Biochemist: The target is a four-helix bundle protein from a Deltaproteobacteria bacterium: MTALTRPALGGGGAASRAKELQVQNFQCYQLSIGAVRMVRPLIERIEVHDRDLGRQLRRCVSSVPLNVAEGSRSAGRNRQARYANAMGSARESTACLETAEALGYLGADELPVAVDRLDHIVAILFRLCR

The starting binder is a 119-residue nanobody: QVQLQESGGGLVQAGGSLRLSCAASGFTFSDYVMGWYRQAPGKEREFVAWINFKDRIYYADSVKGRFTISRDNAKNTVYLQMNSLKPEDTAVYYCARHDVFSEDGKFYWGQGTQVTVSS

Modelled complex:
Amino acid sequence: MTALTRPALGGGGAASRAKELQVQNFQCYQLSIGAVRMVRPLIERIEVHDRDLGRQLRRCVSSVPLNVAEGSRSAGRNRQARYANAMGSARESTACLETAEALGYLGADELPVAVDRLDHIVAILFRLCR
Amino acid sequence: QVQLQESGGGLVQAGGSLRLSCAASGFTFSDYVMGWYRQAPGKEREFVAWINFKDRIYYADSVKGRFTISRDNAKNTVYLQMNSLKPEDTAVYYCARHDVFSEDGKFYWGQGTQVTVSS
Repeated sequence: MTALTRPALGGGGAASRAKELQVQNFQCYQLSIGAVRMVRPLIERIEVHDRDLGRQLRRCVSSVPLNVAEGSRSAGRNRQARYANAMGSARESTACLETAEALGYLGADELPVAVDRLDHIVAILFRLCR
Repeated sequence: QVQLQESGGGLVQAGGSLRLSCAASGFTFSDYVMGWYRQAPGKEREFVAWINFKDRIYYADSVKGRFTISRDNAKNTVYLQMNSLKPEDTAVYYCARHDVFSEDGKFYWGQGTQVTVSS
């Protein structure tokens, strides 16, 4: 049921910017929960072969929505730090998935959906940090 | 409505090259994952290549180094450059859009274009 669109960038004043940031944060949170759902069955597949890699992926993918939620309640450098942590965790999740494919635990055809979701999350977080 | 139309297939000798094109309409092309799949007679459709909005690309092992996926957002077109073709590349090639934003993950398929590689 989640229809996601990229919000228009820019705007007139501070109130318009604040509303745009809230829309982008909500979209990012929803995408990050979706990423957890997409990655969950892949974690189980990875854990058959490599418990440590699967555990690492579980930790970093779940960290994304947690840091996004914390960043939405923060300001200034604290907000930027939380969004940067979320971005790093999203990139690490992609690295875990690519590592699993390189080791033969997943096929290349299993990566596109989850990795594309993580790429969109990183793109939104980059905008939120500026 | 989503429309995907493949072109560029044909008959080619082993070692030759073909370039497939897929013209897309009915959606915001640059936001979506586009892919190429192929189906030989009597076999299941199999993944060939995939490209996303930021040009992240994946290939099936059987085509790595020989095939190149690319896209042109101004023309709403995704391409598959196929070099060093082998008889086992003979198949109907399908352009696909994967709906990564929907929870059901539907694929939208083109009608396919035949590629035949003779020995």

Where do they meet?

Structural biologist: Mainly on a helical surface, where the target's acidic Glu98, Asp116 and Asp119 lie alongside nonpolar Leu111, Pro112, Val113 and Val115. The nanobody covers it largely with its CDR2 and CDR3 loops. Numbering runs sequentially along each chain, without an antibody scheme. All structures and effects on binding here are computed, not measured.

Biochemist: Round 1 takes the start as the running best. Do the CDR2 mutations Phe53Tyr and Tyr58Arg sacrifice binding strength?

Structural biologist: Yes, predicted strength falls sharply. Originally, Phe53 rests against target Asp119 and His120, while Tyr58 hydrogen-bonds to target Glu98 and covers Leu111, Pro112 and Val115. The variant cannot be placed reliably, so its contacts are unknown, and the two effects cannot be separated.

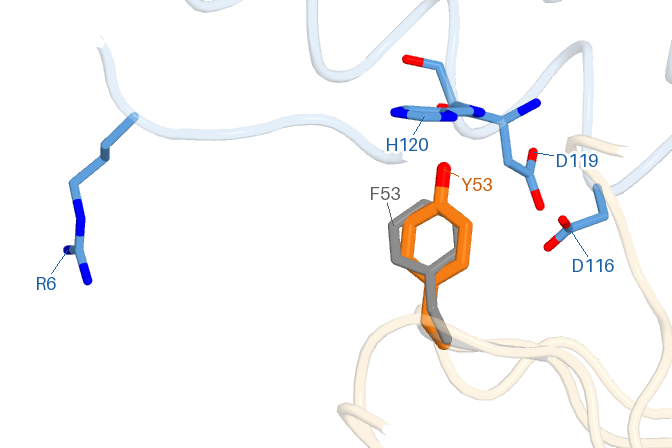
Phe53Tyr, with the old side chain gray, the new one orange, and target Arg6, Asp116, Asp119 and His120 blue. The close-ups each come from a single predicted structure, whose polar contacts are dashed; the text follows the consensus of the predictions, so the two can differ.

Biochemist: Round 2, true or false: Tyr58Thr, with Glu103Asp in CDR3, binds less tightly than the running best.

Structural biologist: True, it is predicted to bind less tightly. Thr58 keeps only target Pro112, losing the Glu98 hydrogen bond and the Leu111 and Val115 contacts. Asp103 just grazes target Thr2, and binder Trp50 picks up target Val113. Threonine has a hydroxyl but probably lacks tyrosine's reach and breadth.

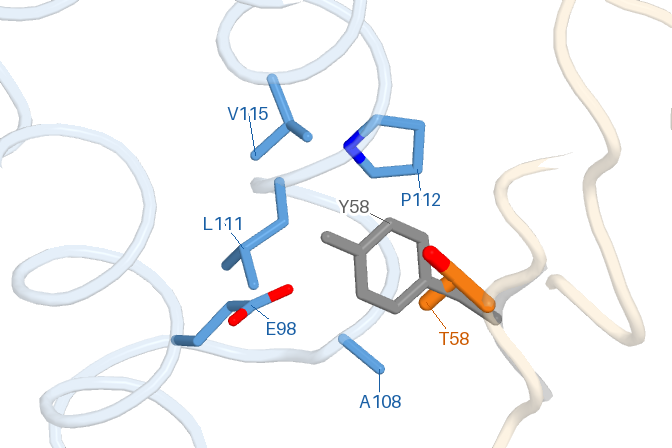
Tyr58Thr beside target Glu98, Leu111, Pro112 and Val115.

Biochemist: In round 3, how would you characterise the impact of Tyr58Asp on the bound state?

Structural biologist: The modelled bound state is greatly destabilised, and no dependable pose emerges. Aspartate removes the ring that covers the nonpolar patch and would bring negative charge toward target Glu98. Both plausibly hurt.

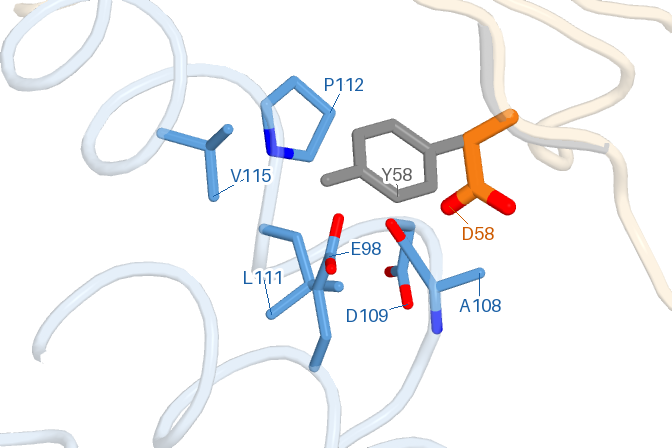
Tyr58Asp laid onto the earlier pose, near target Glu98, Leu111, Pro112 and Val115.

Biochemist: Does round 4's Arg56Lys, in CDR2, sacrifice binding strength?

Structural biologist: Yes, the predicted loss is large. Arg56 forms salt bridges with both target Glu98 and Asp119 and leans on Val115. The lysine variant has no trustworthy placement. It keeps the charge, so I infer that arginine's broad guanidinium group spans the two acids in a way a single amine cannot.

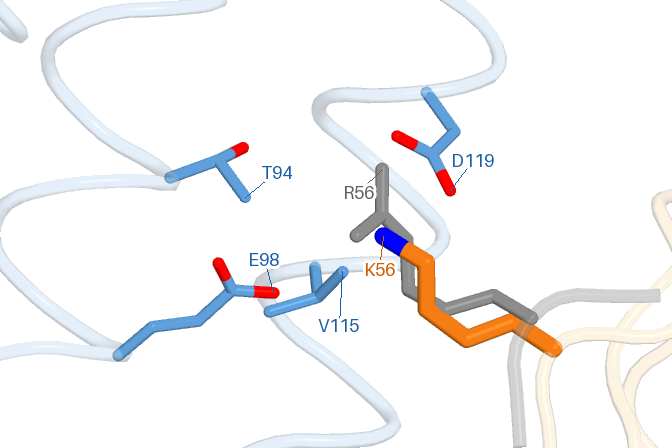
Arg56Lys with target Thr94, Glu98, Val115 and Asp119.

Biochemist: Round 5, true or false: the CDR2 pair Trp50Tyr and Phe53Asp weakens binding.

Structural biologist: True, predicted binding is far weaker. Tyr50 keeps tryptophan's contacts with target Pro112 and Asp116 and bonds to the Asp116 backbone, but Asp53 has no stable partner. The pose shifts. Despite some new contacts elsewhere, binder Asn52 loses target Asp116, and binder Lys54 loses target Asp119. Repulsion between Asp53 and these acids may contribute, though neither mutation is isolated.

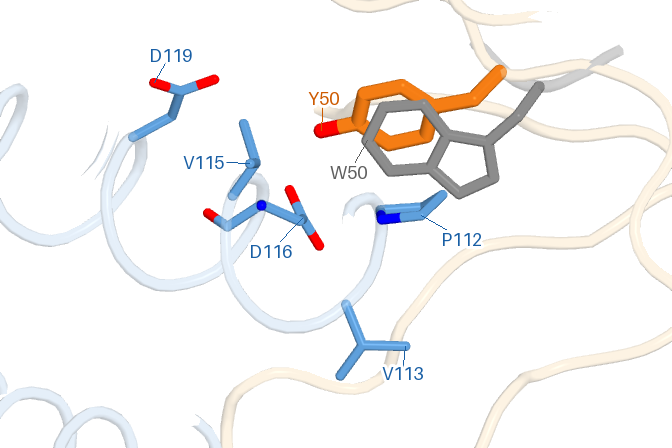
Trp50Tyr near target Pro112, Val115 and Asp116.

Biochemist: Round 6 combines Lys54Ile in CDR2 with Lys106Pro in CDR3. What is the impact on the bound state?

Structural biologist: It is essentially unaltered in the prediction, so neither mutation is kept. Ile54 lies against target Asp119 as lysine does, suggesting that this contact needs no positive charge. Neither residue at binder position 106 engages the target consistently.

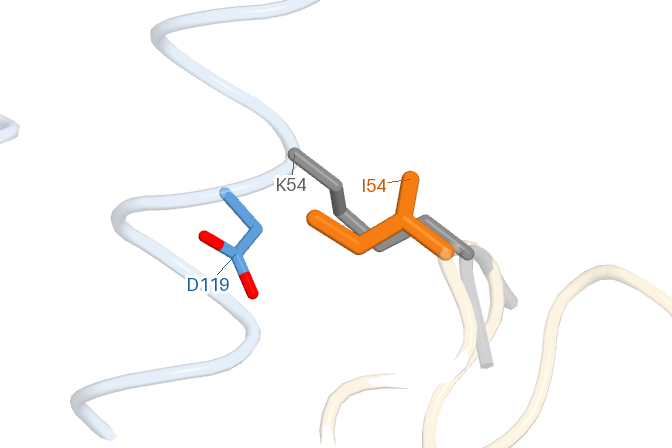
Lys54Ile beside target Asp119.

Biochemist: Does Glu103Ala sacrifice binding strength in round 7?

Structural biologist: No, predicted strength is roughly preserved. Glu103 has no lasting contact in this design, and alanine only brushes target Met1, so little is lost or gained. The start remains the running best.

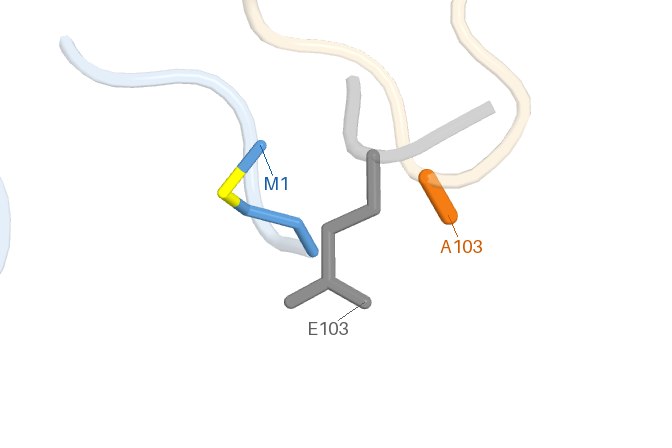
Glu103Ala near target Met1, with the old binder laid onto the new pose.

Biochemist: Round 8, true or false: Phe53Tyr with Glu103Ser binds less tightly than the running best.

Structural biologist: True, and by a wide predicted margin. The pose is too uncertain to read contacts from. Since position 103 tolerates alanine, suspicion falls on the hydroxyl added to Phe53, whose ring otherwise sits against target Asp119 and His120.

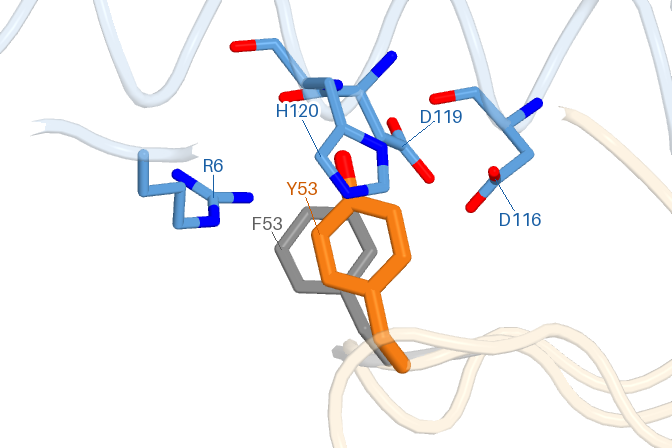
Phe53Tyr laid onto the earlier pose, with target Arg6, Asp116, Asp119 and His120.

Biochemist: Round 9 pairs Lys54Ile with Phe101Met in CDR3. How does the bound state respond?

Structural biologist: It is predicted to be stabilised, and this becomes the running best. Ile54 retains target Asp119, while position 101 trades target Leu4 and His120 for Leu31. Flexible, nonpolar methionine may suit that leucine, but the gain belongs to the pair.

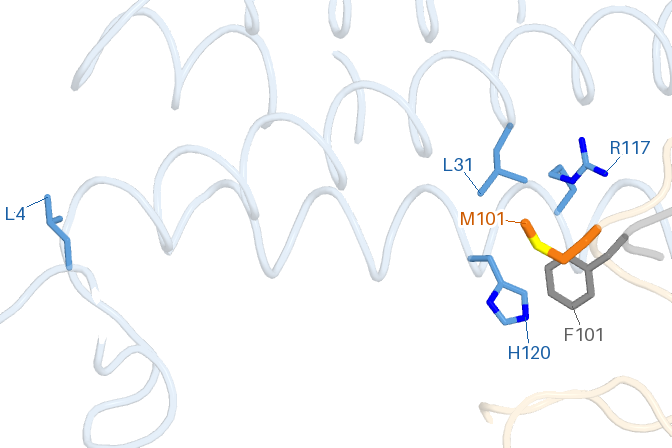
Phe101Met among target Leu4, Leu31, Arg117 and His120.

Biochemist: Round 10 adds Val100Ala and reverses its neighbour with Met101Phe. Does that sacrifice binding strength?

Structural biologist: No, predicted strength improves, and both are carried forward with Ile54. Like valine, Ala100 touches target Asp116 and makes a backbone hydrogen bond to Arg117. Phe101 now reaches both target Leu31 and His120. A smaller neighbour may let the ring settle better.

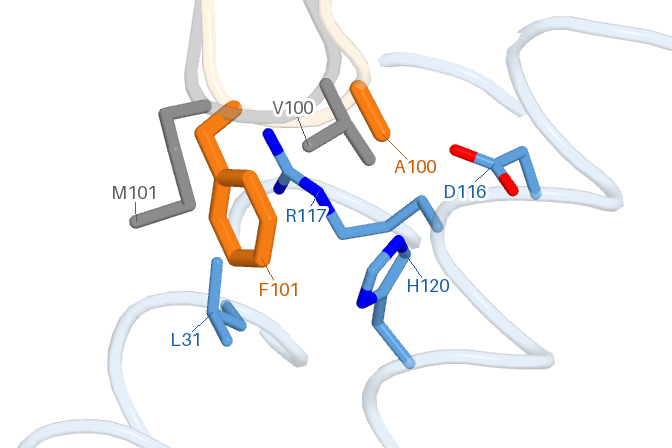
Val100Ala and Met101Phe with target Leu31, Asp116, Arg117 and His120.

Biochemist: Round 11, true or false: the CDR3 mutations His98Phe and Phe101Met loosen binding.

Structural biologist: False; computed binding is roughly equal, and the running best stands. Either ring at position 98 meets target Val113. Met101 keeps target Leu31 and His120 and adds Arg6, while binder Ala100 gains target Val113. The extra contacts bring no clear benefit.

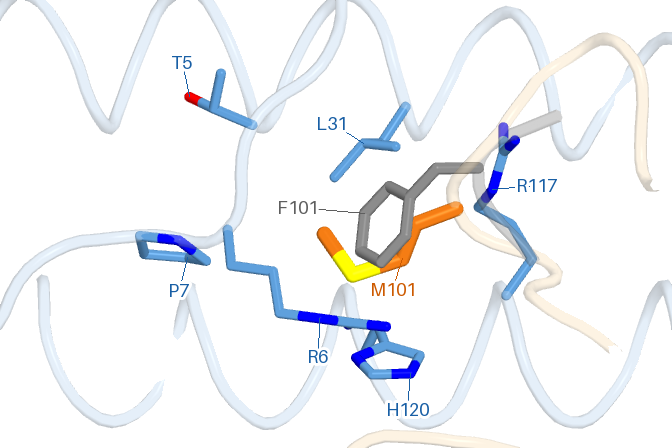
Phe101Met near target Arg6, Leu31 and His120.

Biochemist: How would you characterise the impact of Trp50Tyr with Tyr58His in round 12?

Structural biologist: The modelled complex is strongly destabilised, with no reliable arrangement. In the running best, Trp50 covers target Pro112 and Asp116, and Tyr58 bonds to target Glu98 while touching Leu111 and Val115. Both replacements are aromatic but smaller, so they may fill that surface poorly.

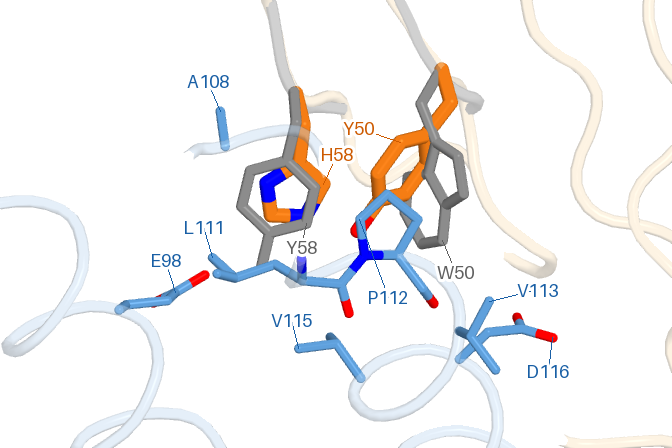
Trp50Tyr and Tyr58His laid onto the earlier pose, beside target Glu98, Leu111, Pro112 and Asp116.

Biochemist: In round 13, do Asn52Ile and Tyr58Lys, both in CDR2, cost binding strength?

Structural biologist: Yes, heavily, according to the prediction. Asn52 hydrogen-bonds to target Asp116 and Asp119, which isoleucine's side chain cannot do. Lys58 could in principle pair with target Glu98, but it lacks tyrosine's flat surface. Without a credible pose, both explanations remain inferences.

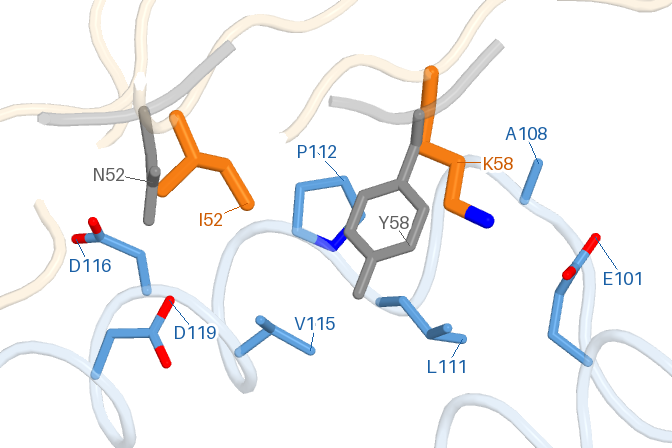
Asn52Ile and Tyr58Lys with target Leu111, Pro112, Asp116 and Asp119.

Biochemist: Round 14, true or false: Phe53Tyr alone binds less tightly than the running best.

Structural biologist: True, it is expected to bind far less tightly. Tyr53 keeps target Asp119 and His120 and even bonds to the Asp119 backbone, but loses Ala123. Perhaps the hydroxyl is costly to bury or crowds the site; the contacts alone hardly explain so large a drop. This mutation could also account for much of the loss in rounds 1 and 8.

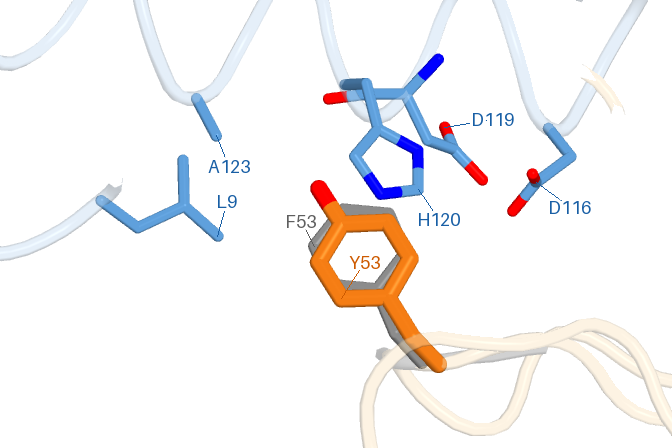
Phe53Tyr among target Leu9, Asp119, His120 and Ala123.

Biochemist: What does Ile54Leu do to the bound state in round 15?

Structural biologist: It destabilises the modelled complex. Both isomers touch target Asp119, but binder Trp50 loses its contact with target Asp116. Leucine's different shape may nudge the loop. Unbranched lysine seems tolerated here, though, so I would not infer a strict need for isoleucine's branching.

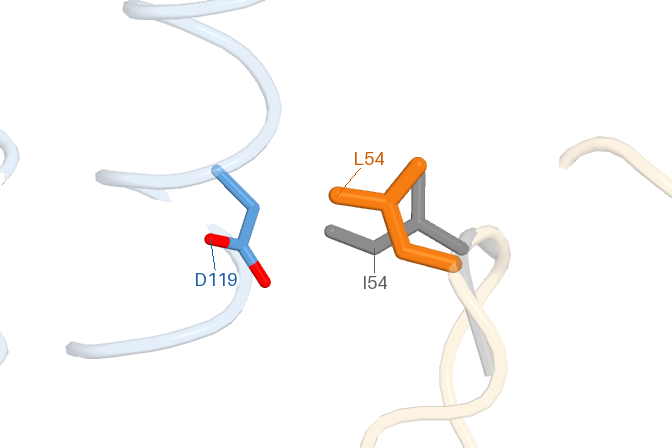
Ile54Leu next to target Asp119.

Biochemist: Does round 16's Tyr59Leu, in CDR2, sacrifice binding strength?

Structural biologist: No, predicted strength is about the same, and Tyr59 stays. Either residue only skims target Ala108, which probably explains the tolerance. Binder Trp50 gains target Val115 without evident benefit.

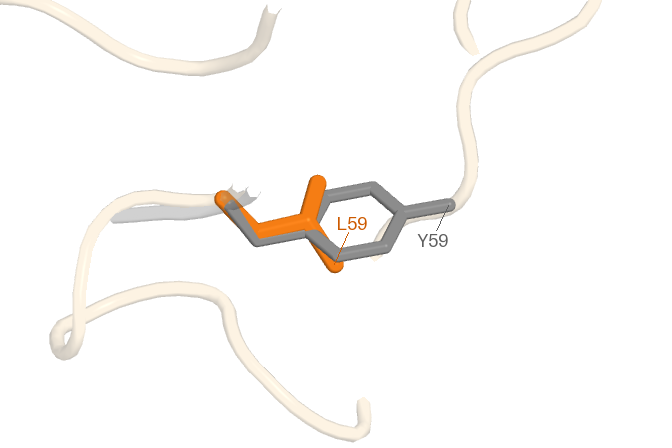
Tyr59Leu, with no target residue close enough to be drawn.

Biochemist: Round 17, true or false: Trp50Ile with Asn52His binds less tightly.

Structural biologist: True, predicted binding is much weaker, and the variant's placement is unresolved. Isoleucine removes the broad ring over target Pro112 and Asp116, while bulkier histidine may miss asparagine's two hydrogen bonds. Either or both could be responsible.

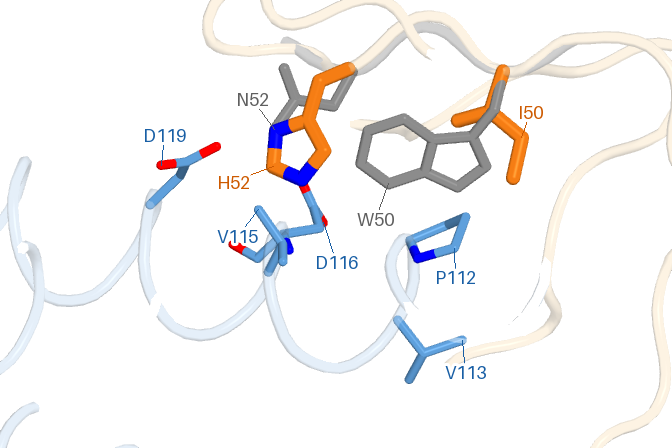
Trp50Ile and Asn52His laid onto the earlier pose, near target Pro112, Asp116 and Asp119.

Biochemist: In round 18, how would you characterise the impact of Val33Ala, in CDR1?

Structural biologist: The predicted bound state is stabilised, and the mutation is kept. Valine presses against target Asp116, whereas alanine scarcely reaches it. Elsewhere, binder Phe47 gains target Pro112, binder Ala100 gains target His120, and binder Glu103 forms a salt bridge with target Arg117. Removing bulk may let the wider surface seat more closely.

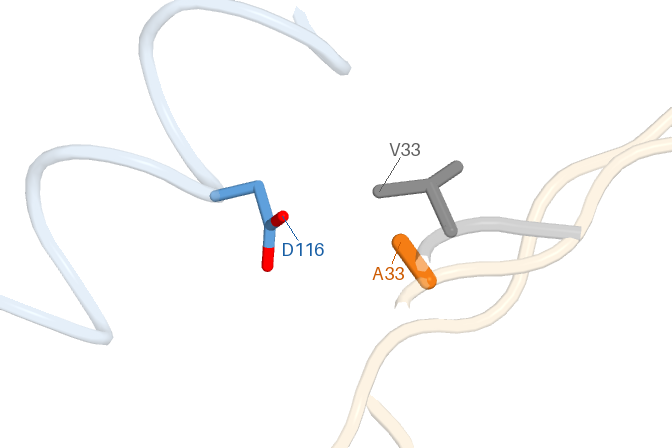
Val33Ala beside target Asp116.

Biochemist: Which design is best overall?

Structural biologist: The one carrying Val33Ala, Lys54Ile and Val100Ala, predicted to bind far better than the start: QVQLQESGGGLVQAGGSLRLSCAASGFTFSDYAMGWYRQAPGKEREFVAWINFIDRIYYADSVKGRFTISRDNAKNTVYLQMNSLKPEDTAVYYCARHDAFSEDGKFYWGQGTQVTVSS

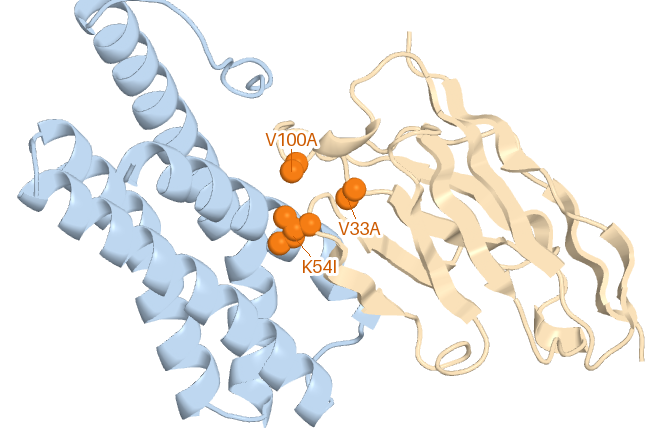
The final complex, with the target pale blue, the binder pale orange, and the side chains changed by Val33Ala, Lys54Ile and Val100Ala as orange spheres.

Biochemist: So what does this target want from a binder?

Structural biologist: The predictions favor a CDR2 that satisfies the target's acids while covering the nonpolar surface beside them. Binder Arg56 bridges target Glu98 and Asp119, binder Tyr58 combines a bond to Glu98 with broad packing, and binder Phe53 sets a plain ring against target Asp119, His120 and Ala123. Single mutations support all three. The binder's large Trp50 and hydrogen-bonding Asn52 also look important, though that evidence comes from paired changes.

Around this core, they favor alanine at binder positions 33 and 100, both near target Asp116, and isoleucine over leucine at 54. Position 101 accepts nonpolar phenylalanine or methionine against target Leu31 and His120. Binder positions 59 and 103 appear more tolerant, although Glu103 acquires a salt bridge in the final design.

They argue against shorter or charged residues at binder position 58, polar groups at 53, and lysine at 56. Even a conservative swap can be costly here, and an added hydrogen bond does not guarantee better predicted binding.